The target is a nuclease A inhibitor family protein from Xanthocytophaga, possibly a single domain of it.

Target sequence: MNTGENSENSLKQVLLQAAEDLYYPSESDEPFAYFEWDFNGTKPLNEIDVKRFAQQTRQTPVEIQSVDDFFKRVTEVKEWYHEEEIKLVDKFKILKEKIISNLSNVQVYKLGRKEIEAYIVGKTPTGKWAGLSTKLTET

Starting nanobody, numbered sequentially along the chain: QVQLVESGGGLVQAGGSLRLSCAASGFTRSTAPMAWYRQAPGKEREWVAAISGSESSTKYADSVKGRFTISRDNAKNTVYLQMNSLKPEDTAVYYCYVGLYADYWGQGTQVTVSA

The predicted pose of the binder on its target:
């Protein structure tokens, strides 16, 4: 059985390196941060658990989104994009692939309204829930 | 909140000129890639011109090359579309669009070119 510390340090490095200098675009531009939740691996993750780990109340609105939908806008190329826009799209494609290849059962939990905390959370090989978070402004 | 406000539309005779403006606000970044689209009655919205985020590189649809010029003033977060040698087929609602961010569209400004 692998130690969780070594696997999670490697996971953290991979994800943060892929997210380096990336800002998720919304009405605000916010960087990505790594998180890890110590959760009983025999139970599926639900909205109540996510709110608790994110230190939110039960009343906080939640929207669940697939990782494909969350990354769709930032990985699409418009016919008029120049090289700098295409390079940014490629970086987001790489980030998405690193998330999917290093985590299983990935979903995006969007907590709150207007000022939204987005958690891209998946299951690690050691049975923990981890991933990347960012903040959105959607007024 | 993000706002894109188009202005400068109006009625003009064929061969005339108009200059459209798109003032953007509510972004934390000042250099987003931006584009102009247009939609004529009964047609789908089509791309017209674009300017890159930081390098001010430009692209144009074939139907407007040589007649339209896109530019920006990063200090004002404003994009312009200079439209010369206008034709009746340029009649449309013109929309400003911001790329890479959420799909932000303006309300549009009407351009009508009379024969």
């Amino acid at each position: 059985m692998n130690t969780g510390e070594n696997s999670e340090n490697s996971l953290k490095q991979v994800l943060l390196q892929a997210a380096e200098d990336l800002y998720y675009p919304s009405e605000s531009d916010e960087p990505f941060a790594y998180f890890e939740w110590d959760f009983n691996g025999t139970k599926p993750l639900n909205e109540i658990d996510v709110k608790r780990f994110a230190q939110q109340t039960r009343q906080t609105p939640v929207e669940i989104q697939s990782v494909d939908d969350f990354f769709k806008r930032v990985t699409e190329v418009k016919e008029w994009y120049h090289e700098e826009e295409i390079k940014l799209v490629d970086k987001f494609k790489i980030l998405k692939e690193k998330i999917i290849s290093n985590l299983s059962n990935v979903q995006v939990y969007k907590l709150g309204r207007k000022e939204i905390e987005a958690y891209i959370v998946g299951k690690t090989p050691t049975g923990k829930w981890a991933g990347l978070s960012t903040k959105l402004t959607e007024t | 909140q993000v706002q894109l406000v188009e202005s400068g539309g109006g009625l003009v005779q064929a061969g005339g000129s108009l200059r459209l403006s798109c003032a953007a606000s509510g972004f934390t970044r000042s250099t987003a890639p931006m584009a102009w689209y247009r939609q004529a009655p009964g047609k789908e919205r089509e791309w017209v011109a674009a300017i890159s985020g930081s390098e001010s590189s430009t692209k144009y649809a074939d139907s407007v090359k040589g007649r339209f010029t896109i530019s920006r003033d990063n200090a004002k977060n404003t994009v312009y579309l200079q439209m010369n040698s206008l034709k009746p087929e340029d009649t449309a609602v013109y929309y400003c669009y911001v790329g890479l961010y959420a799909d932000y569209w303006g309300q549009g400004t009407q351009v009508t070119v009379s024969a």

However plausible they seem, the structures and binding effects described here are all predictions, and none has been measured.

Q: The first step is S54E+D103Y. The binder's Ser54, in CDR2, hydrogen-bonds to the target's Glu84, and its Asp103, in CDR3, only grazes the target's Arg73. What happens?

A: The design ranks about level with the start, which remains the reference. Glu54 keeps only the backbone hydrogen bond, while Tyr103 lies against Arg73 and bonds to its backbone. Gains and losses may cancel.

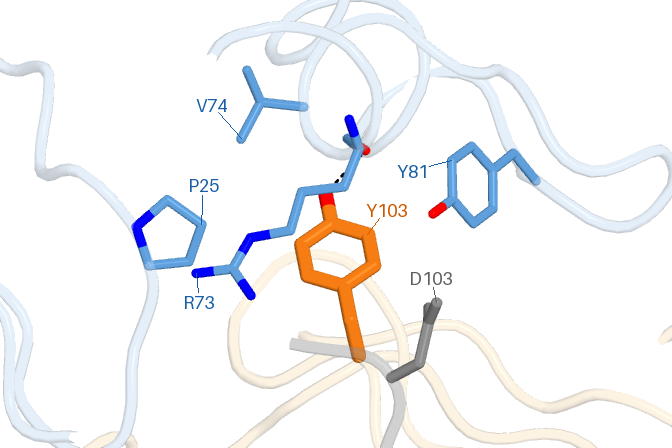
D103Y near the target's Arg73, Val74 and Tyr81, with the old side chain gray, the new one orange and target residues blue. Dashes in these pictures mark polar contacts in a single prediction; the text counts only contacts that most of the models share.

Q: The binder's Pro33, in CDR1, rests against the target's Trp80 and Glu85. How does P33M fare?

A: It ranks far worse, and no reliable complex emerges. Methionine may be too long for this spot, or the loop may need proline's rigidity.

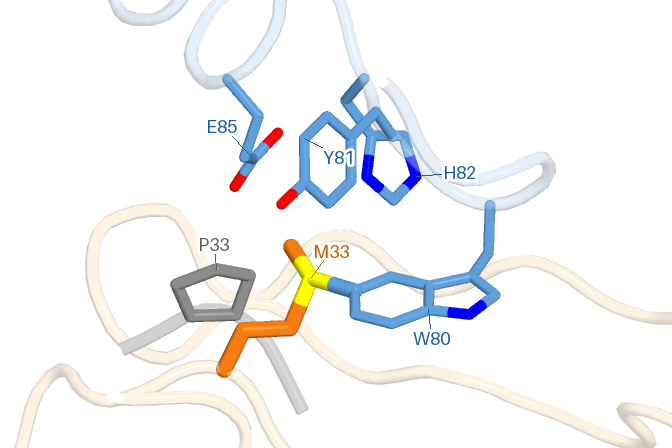
P33M with the target's Trp80, Tyr81, His82 and Glu85.

Q: The binder's Ala35, also in CDR1, touches the target's Trp80. What does A35W do?

A: It is predicted to diminish binding sharply, again without a trustworthy placement. The added indole probably fills the space that the target's own tryptophan needs.

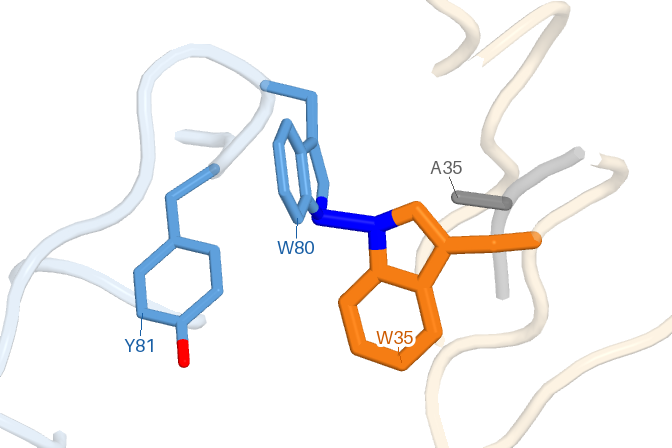
A35W beside the target's Trp80 and Tyr81.

Q: In CDR3, the binder's Gly99 just brushes the target's Trp80 and Tyr81. What about G99D?

A: This mutation ranks better and gives the new reference. Asp99 forms salt bridges with the target's Arg73 and Lys78, so a likely reason is that its negative charge complements this basic patch.

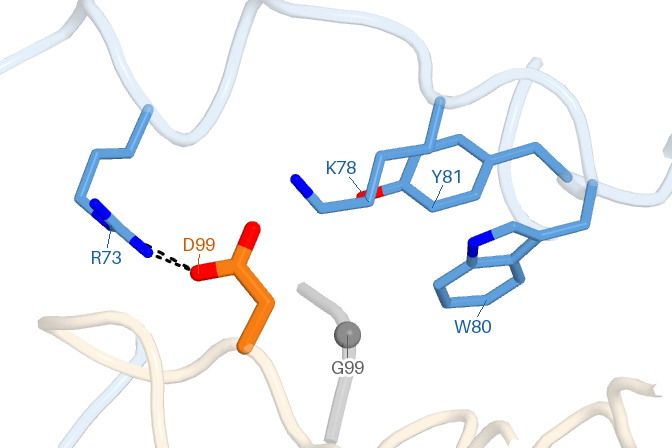
G99D among the target's Arg73, Lys78, Trp80 and Tyr81.

Q: The binder's Ser54 bonds through its backbone to the target's Glu84. Its Tyr101, in CDR3, now contacts the target's Ser26, Glu27 and Glu138. How does S54R+Y101V compare?

A: The pair outperforms the reference in silico and replaces it. Arg54 keeps the same backbone bond. Val101 nestles against the target's Tyr24, Pro25 and Ser26, with backbone hydrogen bonds to Pro25 and Arg73. A compact side chain may let the loop sit closer, though neither mutation is tested alone.

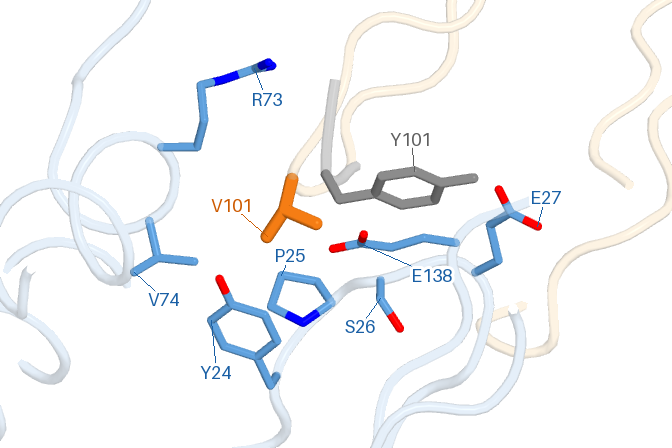
Y101V with the target's Tyr24, Pro25, Ser26 and Arg73.

Q: The binder's Ser52, in CDR2, touches the target's His82 and hydrogen-bonds to Glu84. Its Asp99 now lies against the target's Lys78 and Trp80 and bonds to Tyr81. What follows from S52H+D99R?

A: The design ranks far lower. Arg99 reaches the target's Glu76 but brings positive charge close to Arg73 and Lys78. His52 bonds to the target's Trp80 and Glu85, while the binder's residues 53 and 54 lose their backbone bonds. Repulsion and crowding could both contribute.

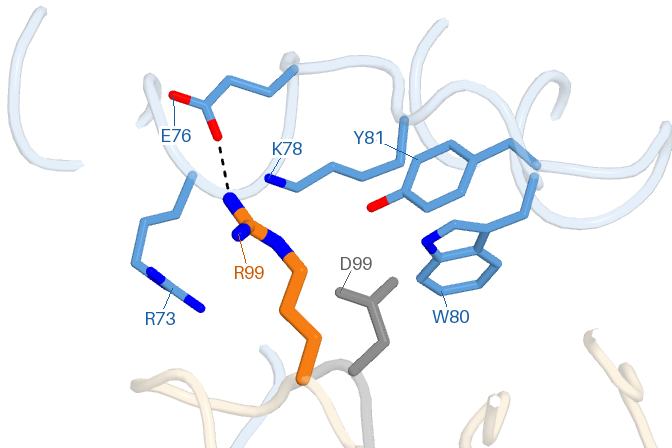
D99R near the target's Arg73, Glu76 and Lys78.

Q: The binder's Ser52 bonds to the target's Glu84, and its Asp103 now has a salt bridge to the target's Arg73. Where does S52G+D103N land?

A: It roughly ties, so the reference stays. Gly52 has hardly any contact, Asn103 hydrogen-bonds to Arg73, and the binder's Arg54 gains a salt bridge to Glu84. That may compensate for what is lost.

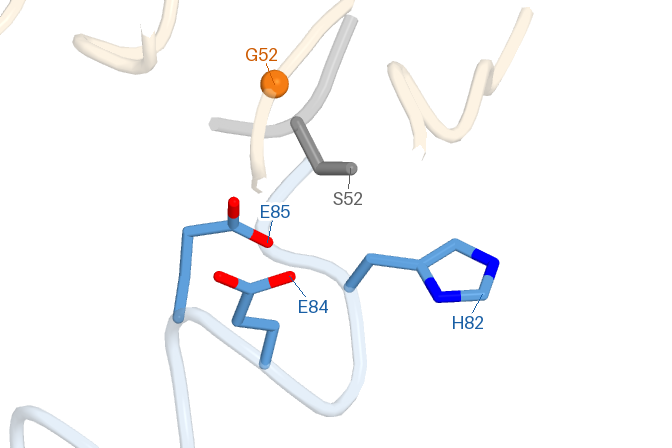
S52G by the target's His82, Glu84 and Glu85.

Q: The binder's Gly53, in CDR2, bonds through its backbone to the target's Glu85, and its Leu100, in CDR3, leans on the target's Pro25. What is the effect of G53Q+L100G?

A: The combination is predicted to boost binding and becomes the reference. Gln53 retains the Glu85 bond, and Gly100 makes a backbone bond to the target's Arg73. The binder's Arg29 gives up its salt bridge to the target's Asp29 but pairs backbones with Glu27. Removing leucine may help the loops settle, although the two mutations cannot be separated.

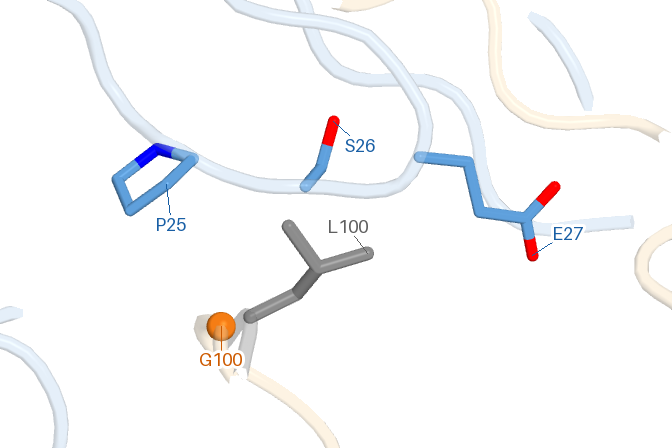
L100G alongside the target's Pro25, Ser26 and Glu27.

Q: The binder's Tyr104, at the end of CDR3, rests on the target's Glu27. Does Y104F matter?

A: The ranking is essentially unchanged, and the reference keeps tyrosine. Phe104 makes the same contact, suggesting that the hydroxyl adds little.

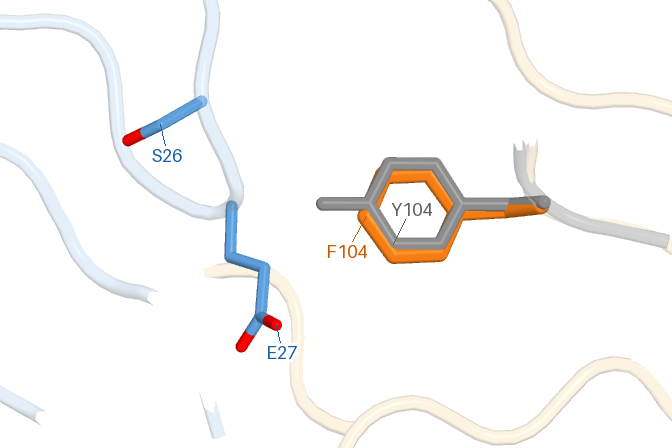
Y104F next to the target's Ser26 and Glu27.

Q: The binder's Ser56, in CDR2, skims the target's Glu84, while its Val101 fits against the target's Tyr24, Pro25 and Ser26. How does S56R+V101M do?

A: It is computed to be strongly unfavorable. Arg56 finds no lasting partner. Met101 reaches the target's Glu138 but loses Tyr24 and Pro25, including the backbone pairing. The longer side chain may fit this loop poorly.

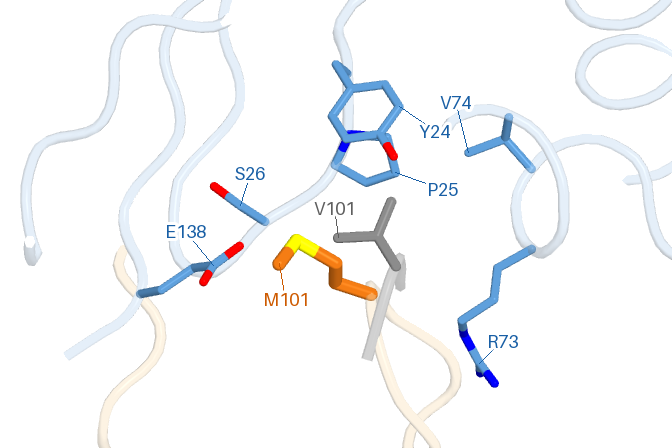
V101M with the target's Tyr24, Pro25, Ser26 and Glu138.

Q: The binder's Gln53 bonds by its backbone to the target's Glu85, and its Val101 pairs backbones with the target's Pro25. What if Q53G+V101Y restores both starting residues?

A: The design underperforms badly in silico. Yet both bonds survive, and Tyr101 even adds contact with the target's Glu138. The contacts do not explain this drop.

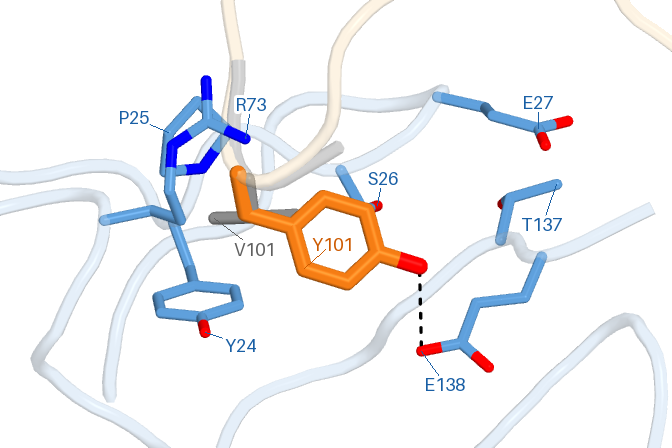
V101Y near the target's Tyr24, Pro25, Ser26 and Glu138.

Q: The binder's Thr28, in CDR1, pairs backbones with the target's Glu27. Its Lys59, in CDR2, lies along the target's Trp80 and His82 and bonds to the Tyr81 backbone. What comes of T28K+K59H?

A: It ranks worse. Lys28 keeps the pairing and adds a salt bridge to the target's Glu115, but His59 touches only His82. The loosened hold on Trp80 and Tyr81 plausibly outweighs that gain.

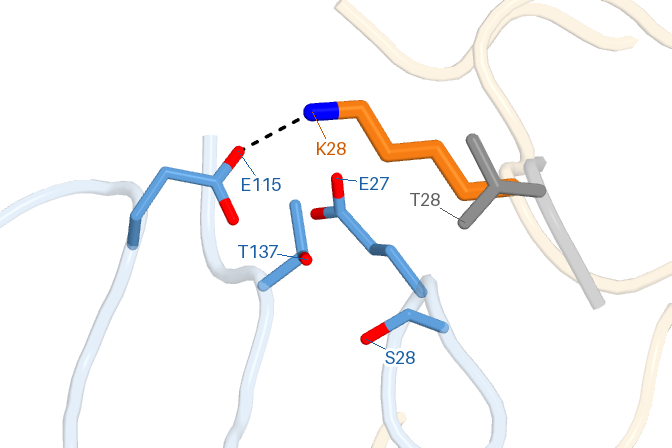
T28K with the target's Glu27, Ser28 and Glu115.

Q: The binder's Thr28 and Gly100 make backbone bonds to the target's Glu27 and Arg73, respectively. How does T28D+G100Y rank?

A: Much lower than the reference. Asp28 keeps its bond, but Tyr100 trades Arg73 for the target's Ser26, Glu27 and Asp29, and the binder's Arg29 loses backbone bonds to that loop. The ring may displace Arg29, and Asp28 may be unwelcome near acidic residues.

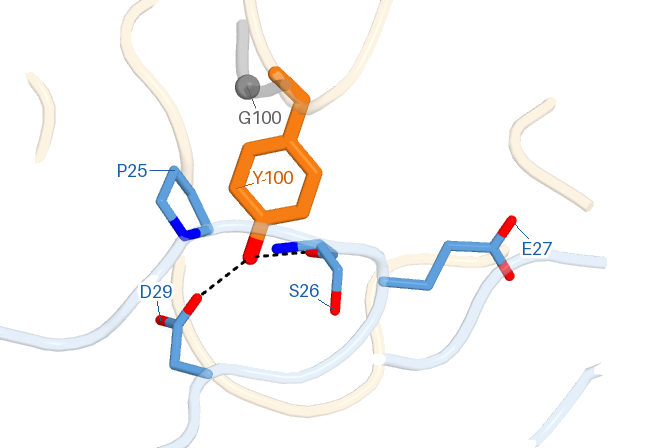
G100Y against the target's Ser26, Glu27 and Asp29.

Q: The binder's Ser52 contacts the target's His82 and Glu84, and its Gly100 bonds to the target's Arg73. What does S52A+G100N bring?

A: The pair is predicted to diminish binding greatly. Ala52 has only marginal contacts. Asn100 keeps the Arg73 bond and touches the target's Pro25, while the binder's Arg29 again loses backbone bonds. Since Gly52 is tolerated in another pair, suspicion falls more on position 100, without proof.

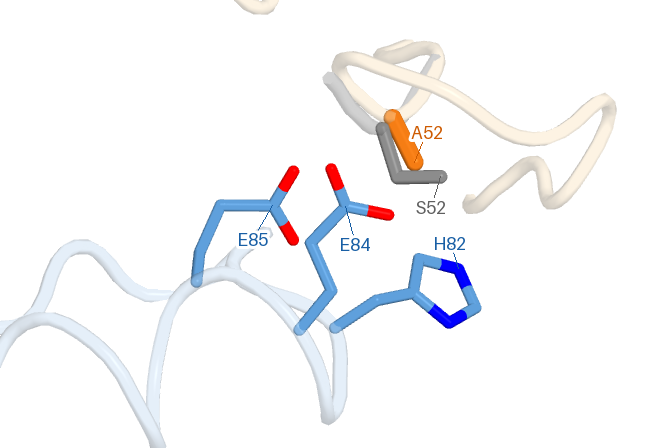
S52A close to the target's His82, Glu84 and Glu85.

Q: In CDR1, the binder's Phe27 touches the target's Glu27, and its Arg29 runs along the target's loop from Pro25 to Asp29, hydrogen-bonding to the backbone. What happens with F27V+R29I?

A: The design ranks far worse. Neither new residue keeps a stable contact, and the binder's Thr28 and Val101 lose their backbone pairings too. Short hydrocarbon side chains cannot supply arginine's hydrogen bonds, which likely helps explain why this edge lets go.

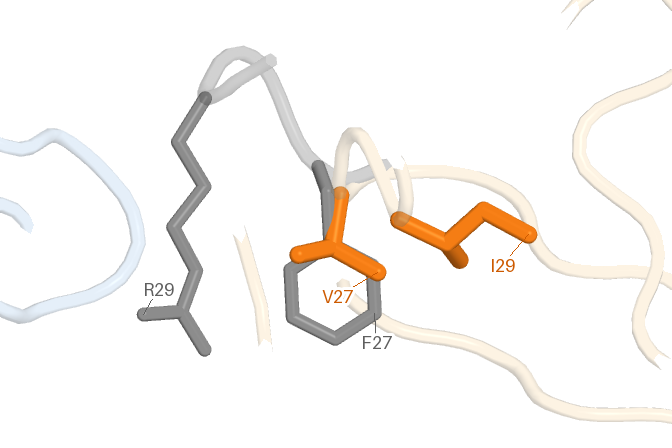
F27V+R29I, with the old binder laid onto the new pose and no target residue near enough to draw.

Q: The binder's Gln53 bonds to the target's Glu85, and its Val101 contacts the target's Tyr24, Pro25 and Ser26. How does Q53Y+V101A compare?

A: It is computed to be unfavorable. Tyr53 loses the Glu85 bond, and the binder's Ser52 loses its bond to the target's Glu84. Ala101 keeps the backbone pairing but no longer reaches Ser26. Either a disturbed CDR2 or thinner packing could be responsible.

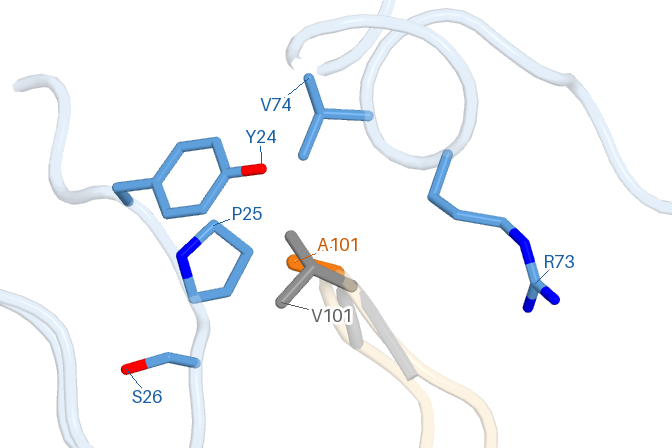
V101A with the target's Tyr24, Pro25 and Ser26.

The best design overall carries G53Q+S54R+G99D+L100G+Y101V. It ranks far better than the start, and its interface is predicted with confidence.

Final sequence: QVQLVESGGGLVQAGGSLRLSCAASGFTRSTAPMAWYRQAPGKEREWVAAISQRESSTKYADSVKGRFTISRDNAKNTVYLQMNSLKPEDTAVYYCYVDGVADYWGQGTQVTVSA

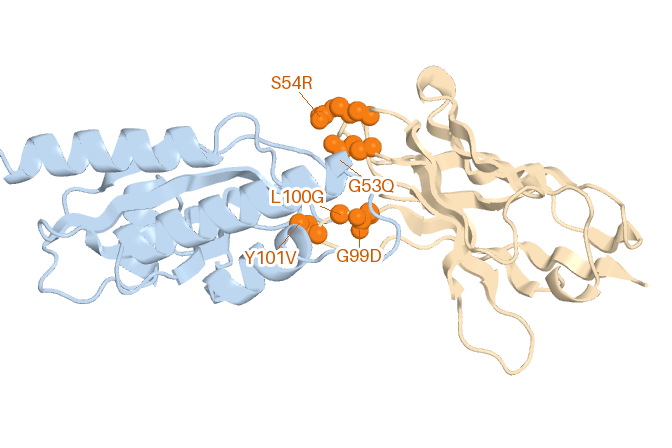
The whole final complex, with the target pale blue, the binder pale orange and side chains that differ from the start as orange spheres.

The predictions favor a binder that cradles the target's Trp80 with Pro33, Ala35, Tyr37, Trp47, Ala50, Lys59 and Tyr97. Positions 33 and 35 should stay small, and the long lysine at 59 seems worth keeping. Beside the target's Arg73 and Lys78, they favor aspartate at binder position 99, although in the final model it contacts Trp80 and Tyr81 instead of forming salt bridges.

Along the target's loop from Tyr24 to Asp29, the favored binder has Phe27, Arg29, glycine at 100 and a compact valine at 101, with backbone hydrogen bonds doing much of the joining. The target's helical Glu84 and Glu85 are likewise met largely by backbone, from binder residues 53 to 55. Binder positions 103 and 104 appear more forgiving.

The changes to avoid are bulk at 33 or 35 and, on the less certain evidence of paired mutations, positive charge at 99, a side chain at 100, a larger or smaller residue than valine at 101, and short hydrophobic replacements at 27 and 29.